Reshaping a minibinder against a Dyella HigA antidote protein

One target aspartate stands out at this site, accepting both a salt bridge and a hydrogen bond from the starting binder. The target is a HigA-family addiction module antidote protein from Dyella, and its partner is a 90-residue minibinder. All structures and binding effects here are computed, not measured.

Target sequence: MDPSQPLRAPGDILLHAYLIPNALNPAQLARRTGIPSNQIKAFIADTHPITAKIAIRLSLAFDTTAFYWLALQARYDLERAKPVVRAYRPLVD

Starting binder: MSERELYLVMDREGRIYITPDREEARRSARRFVEEILEEAEELGLRVRVERLPPDREGRPAYLVEILAPSGTVVLAFLIDEELLEIVRER

Predicted starting complex, target first:
Amino acid sequence: MDPSQPLRAPGDILLHAYLIPNALNPAQLARRTGIPSNQIKAFIADTHPITAKIAIRLSLAFDTTAFYWLALQARYDLERAKPVVRAYRPLVD
Amino acid sequence: MSERELYLVMDREGRIYITPDREEARRSARRFVEEILEEAEELGLRVRVERLPPDREGRPAYLVEILAPSGTVVLAFLIDEELLEIVRER
Repeated sequence: MDPSQPLRAPGDILLHAYLIPNALNPAQLARRTGIPSNQIKAFIADTHPITAKIAIRLSLAFDTTAFYWLALQARYDLERAKPVVRAYRPLVD
Repeated sequence: MSERELYLVMDREGRIYITPDREEARRSARRFVEEILEEAEELGLRVRVERLPPDREGRPAYLVEILAPSGTVVLAFLIDEELLEIVRER
């Protein structure tokens, strides 16, 4: 991971590393996973987190572990919470 | 040296954060286990539970594995006896 770049939201990773390379759109993923298409769009737009339930469904669709998706979400959420823990320090990458 | 335990927890919306509040962490863990087992049931996935050797303090732990239809483990996590009741009720 390049520490000089901001962490990507899990939905952004879903779009660019999984959907686009596999020529899938949200509706097609919804059919494969049973996740409503609007919820997939919400992940991509970063208006809703990838939950544990969703992580299981994505793991089945993309041959990953569910932990992979949970770790992406955890890393993203904790990075955004840094200002609470480091309010007196300058932002780092 | 001040020692303060911090817990990694998930809220009801699925956001992950850190809290020093042990009871909040216990509620979050219970919710996590319930949601995972609910989803596994909805998808018809197998749930496998194995009792592990006790830790150095004699506390039992249980390995919970969620299996894909292929038999591949897609999620694994540890629970204690309190959380084991949730697994047994399903």

The binder's second strand meets that aspartate, Asp77. Its first helix faces the target's Lys53, Ile56 and Arg57, and its fifth strand lies against target Ala66. Each step makes one replacement in the baseline, meaning the best binder so far.

1. With alanine in place of Arg15, predicted affinity falls sharply. The arginine, on the second strand, rests against target Pro49 and forms the salt bridge to Asp77, whereas the variant has no reliable modelled pose. A methyl group is probably too small to cover this surface. Arginine stays.

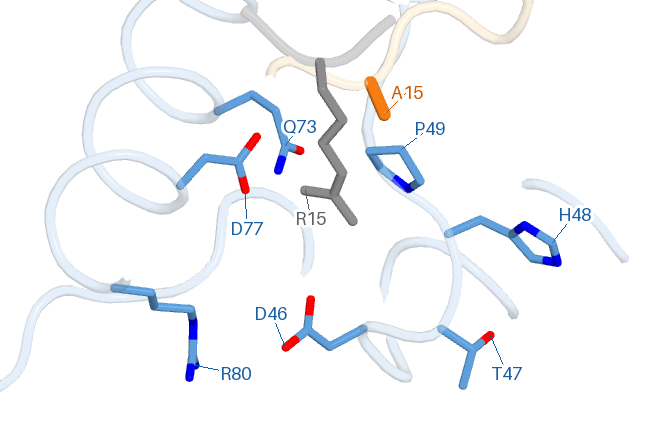
Alanine (orange) in place of Arg15 (gray), with target residues including Pro49, Asp77 and Arg80 in blue. In every panel, a dashed line is a polar contact in that particular model; only those that persist from model to model count as bonds in the text.

2. Tyrosine in place of Gly14 brings a large fall in predicted affinity. This second-strand glycine only grazes the target's Pro49, Ile50, Thr51, Gln73 and Asp77. With tyrosine the binder cannot be placed confidently, which suggests there is no room for a ring, and glycine is kept.

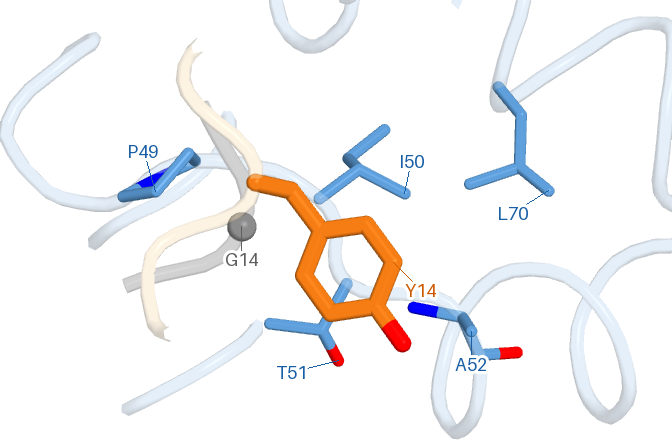
Tyrosine in place of Gly14, with target Pro49, Ile50 and Thr51.

3. Alanine in place of Leu75 sends predicted affinity steeply down. From the fifth strand, leucine lies against target Ala66 and Phe67, while alanine leaves the binding mode uncertain. Lost hydrophobic packing is the likely cause, and the baseline is unchanged.

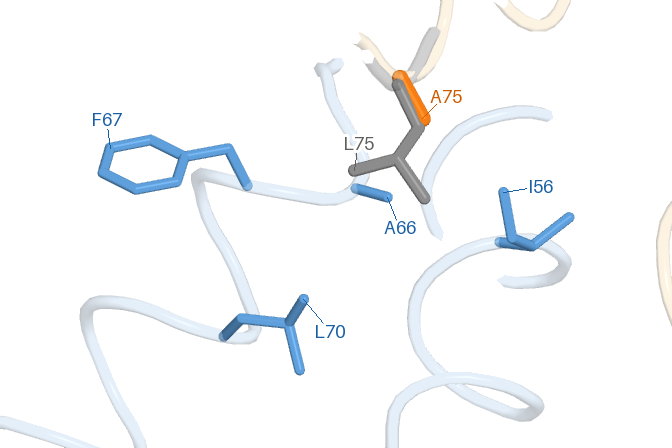
Alanine in place of Leu75, with target Ala66, Phe67 and Leu70.

4. With methionine in place of Glu39, predicted affinity falls a long way. This first-helix glutamate leans on target Lys53 and Ile56 and pairs with Arg57. Methionine offers similar reach without the charge and yields no dependable pose, so the charge appears to matter. Glutamate remains.

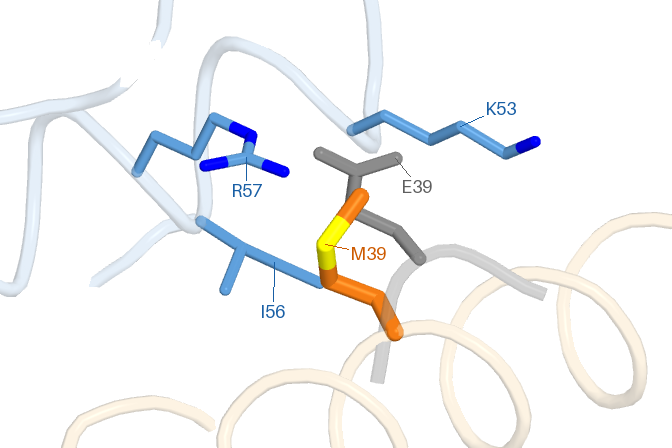
Methionine in place of Glu39, with target Lys53, Ile56 and Arg57.

5. Asparagine in place of Val74 lowers predicted affinity and is set aside. The fifth-strand valine shares a backbone-to-backbone hydrogen bond with target Ala66, but the variant's contacts are uncertain. Asparagine has the same backbone groups, so the loss may reflect valine's greater preference for a strand shape or its nonpolar surface.

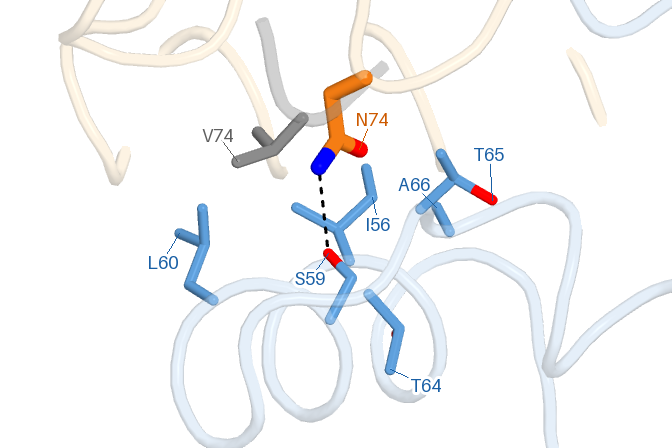
Asparagine in place of Val74, with target Ile56, Thr65 and Ala66.

6. For asparagine in place of Pro69, predicted affinity falls. The loop proline only brushes target Leu60, and the variant has no clear pose, so contacts explain little. Proline, which stays, may help by stiffening the loop.

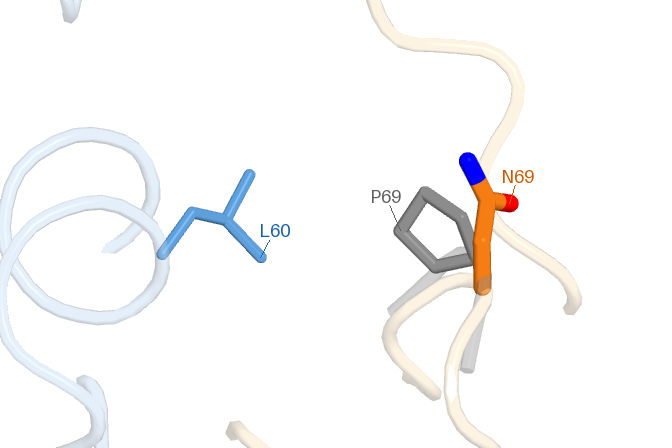
Asparagine in place of Pro69, with target Leu60.

7. Tryptophan in place of Arg15 leaves predicted affinity about level. The ring keeps the packing against target Pro49 and Asp77 and adds His48. The salt bridge disappears, but so does a positive charge close to target Arg80. These effects plausibly cancel, suggesting that broad coverage can stand in for the charge pair. The baseline keeps arginine.

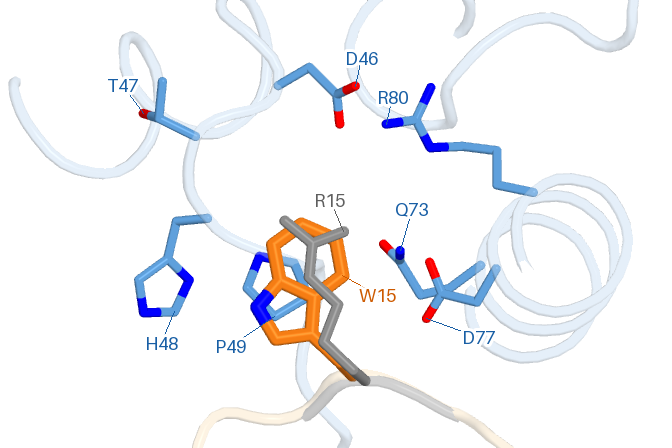
Tryptophan in place of Arg15, with target His48, Pro49, Asp77 and Arg80.

8. With lysine in place of Ala68, predicted affinity goes down. This loop alanine makes only glancing contact with target Leu60, and the lysine variant cannot be positioned reliably. A long, charged side chain may be hard to accommodate beside that leucine. Alanine is retained.

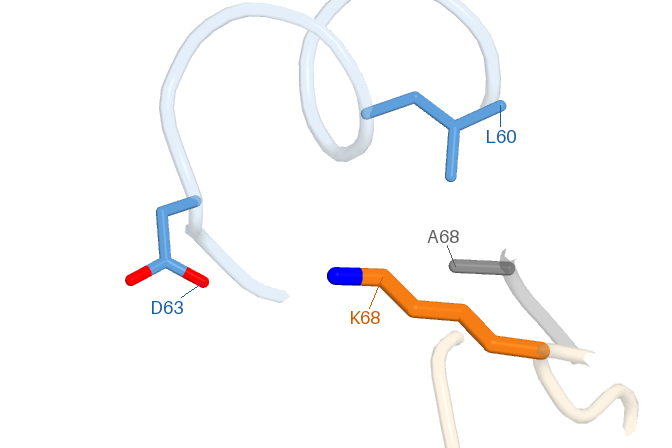
Lysine in place of Ala68, with target Leu60 and Asp63.

9. Glutamate in place of Arg15 makes predicted affinity fall heavily. Arginine's contacts with target Pro49 and Asp77 give way to an uncertain pose. Glutamate probably repels the aspartate while covering less surface than arginine or tryptophan, and it is not carried forward.

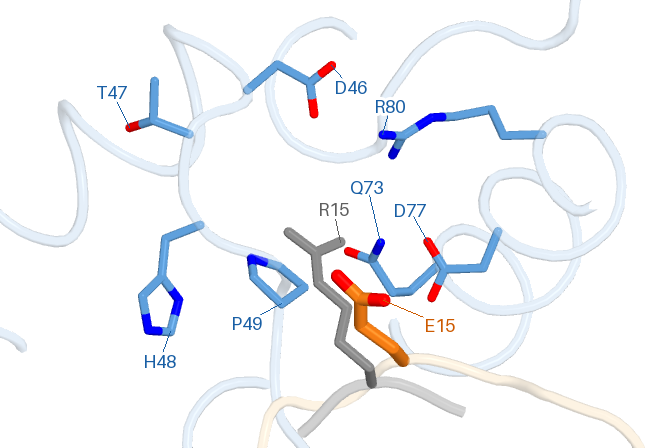
Glutamate in place of Arg15, with target Pro49, Asp77 and Arg80.

10. Arginine in place of Glu39 produces a steep fall in predicted affinity. It removes the acid that pairs with target Arg57 near Lys53, and no convincing pose emerges. Together with the methionine result, this points to a need for negative charge here. The baseline stands.

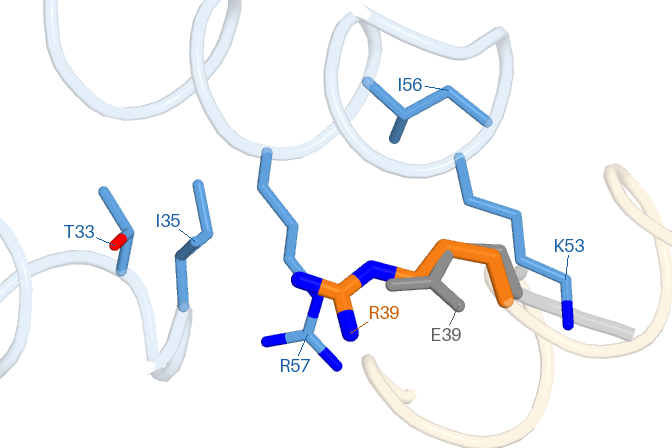
Arginine in place of Glu39, laid onto the earlier design's pose, with target Lys53, Ile56 and Arg57.

11. With asparagine in place of Ile16, predicted affinity rises sharply. On the second strand, isoleucine touches target Ala74 and Leu78 while its backbone hydrogen-bonds to Asp77. Asparagine gives up Leu78 but keeps the rest, settling against Asp77 and adding a side-chain hydrogen bond to it. A donor seems to suit this acidic neighbour better than a hydrocarbon does. Asn16 joins the baseline.

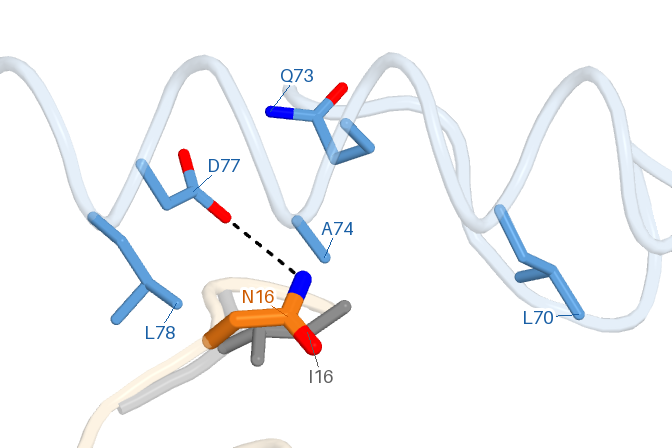
Asparagine in place of Ile16, with target Ala74, Asp77 and Leu78.

12. Isoleucine in place of Arg4 makes no appreciable difference to predicted affinity. Neither side chain holds a lasting contact with the target from this loop near the binder's N-terminus, which fits the result. Arginine stays.

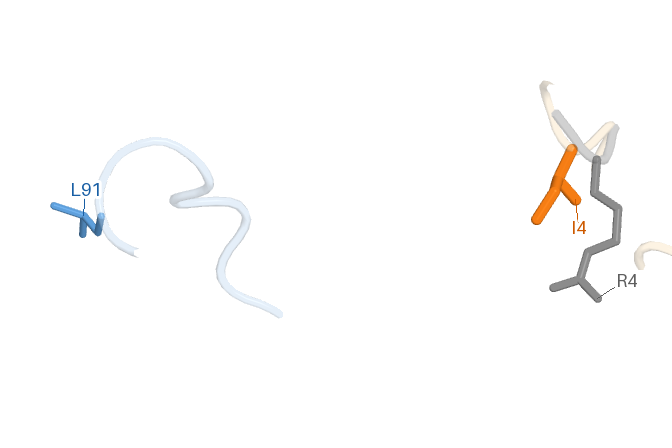
Isoleucine in place of Arg4, with target Leu91.

13. With histidine in place of Glu3, predicted affinity holds steady. In the same loop, neither residue engages the target consistently, so this negative charge appears to contribute little. The replacement is not adopted.

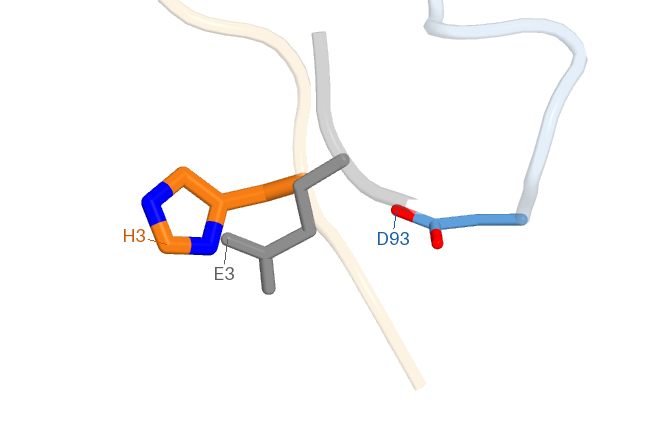
Histidine in place of Glu3, with target Asp93.

14. Arginine in place of Thr72 raises predicted affinity. The loop threonine has no persistent target contact, whereas arginine hydrogen-bonds to the backbone of target Ser59 and Thr64. Its length probably carries donor groups to carbonyl oxygens that threonine cannot reach. Arg72 is carried forward alongside Asn16.

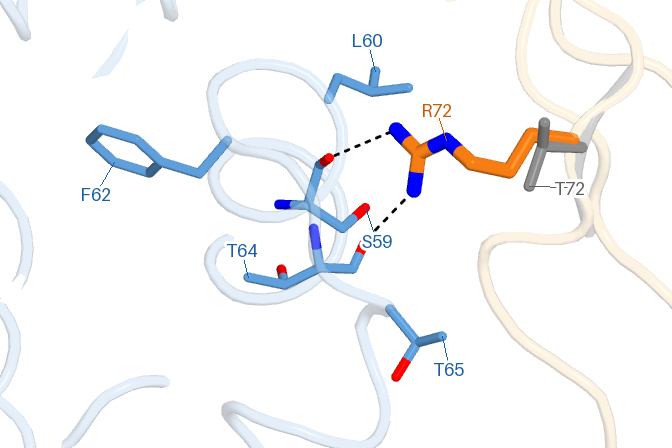
Arginine in place of Thr72, with target Ser59, Leu60 and Thr64.

15. For phenylalanine in place of Leu45, predicted affinity falls far below the baseline. The loop leucine nestles against target Leu60, while the variant lacks a trustworthy pose. Both side chains are hydrophobic, so the size and rigidity of the ring are the likely problem. Leucine is kept.

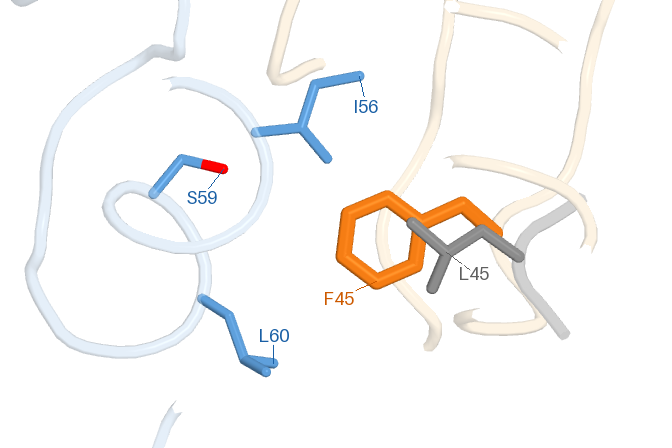
Phenylalanine in place of Leu45, with target Ile56, Ser59 and Leu60.

16. Histidine in place of Asn16 leaves predicted affinity essentially unchanged. It preserves the packing against target Ala74 and Asp77, keeps the backbone and side-chain hydrogen bonds to Asp77, and also touches Gln73. This supports the idea that donating a hydrogen bond is what counts here. Asparagine remains.

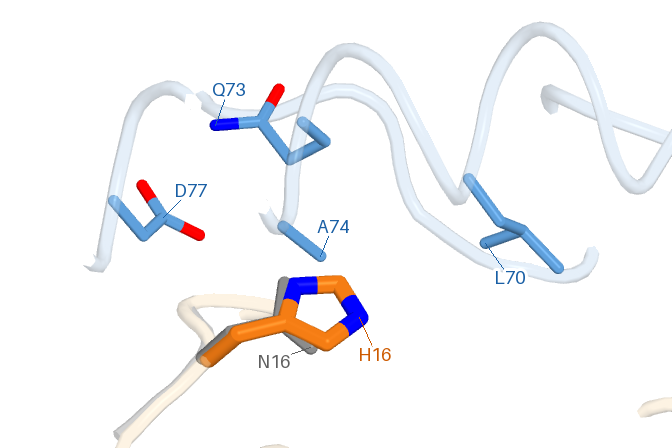
Histidine in place of Asn16, with target Gln73, Ala74 and Asp77.

17. With valine in place of Ile36, predicted affinity rises. From the first helix, isoleucine contacts target Ala52 and Ile56, while valine retains only Ile56. The contacts do not explain the gain, though a smaller side chain might let the helix seat more comfortably. Val36 enters the baseline.

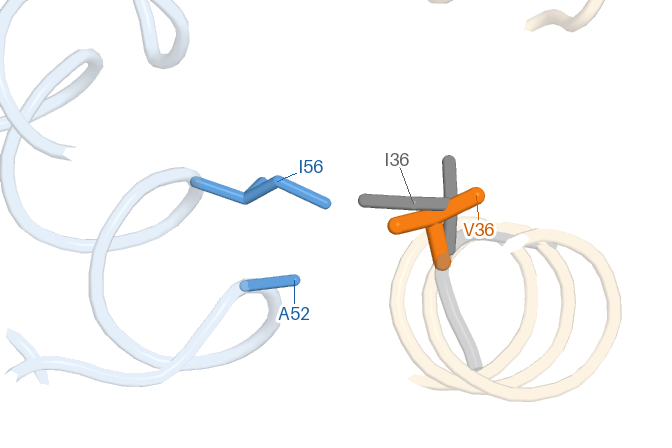
Valine in place of Ile36, with target Ala52 and Ile56.

The best design combines asparagine in place of Ile16, valine in place of Ile36 and arginine in place of Thr72. Its predicted affinity is far above that of the start, and its interface is modelled with confidence. In this complex, binder Arg72 also forms a salt bridge with target Asp63, and binder Val74 rests against target Ile56.

Final binder: MSERELYLVMDREGRNYITPDREEARRSARRFVEEVLEEAEELGLRVRVERLPPDREGRPAYLVEILAPSGRVVLAFLIDEELLEIVRER

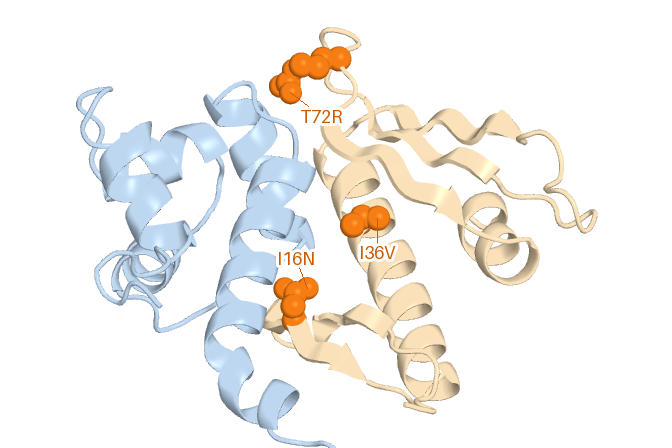
The final complex, with the target pale blue, the binder pale orange and side chains that differ from the start as orange spheres.

Around target Asp77, the predictions favor a large side chain at binder position 15, either arginine or tryptophan, and a hydrogen-bond donor at 16, either asparagine or histidine. Opposite target Lys53 and Arg57 they favor glutamate at 39, accompanied by salt bridges from the binder's untested Glu38 and Glu42. At 72 they prefer a long donor, arginine, that reaches the target's backbone.

For the nonpolar contacts, the predictions favor aliphatic side chains of well-matched size: valine at binder positions 36 and 74, and leucine at 45 and 75. They argue against alanine or glutamate at 15, removing or reversing the charge at 39, an aromatic ring at 45, asparagine at 74 and trimming 75 to alanine. They also favor keeping the binder's Gly14, Ala68 and Pro69, where each replacement tried costs predicted affinity even though the original residue hardly meets the target.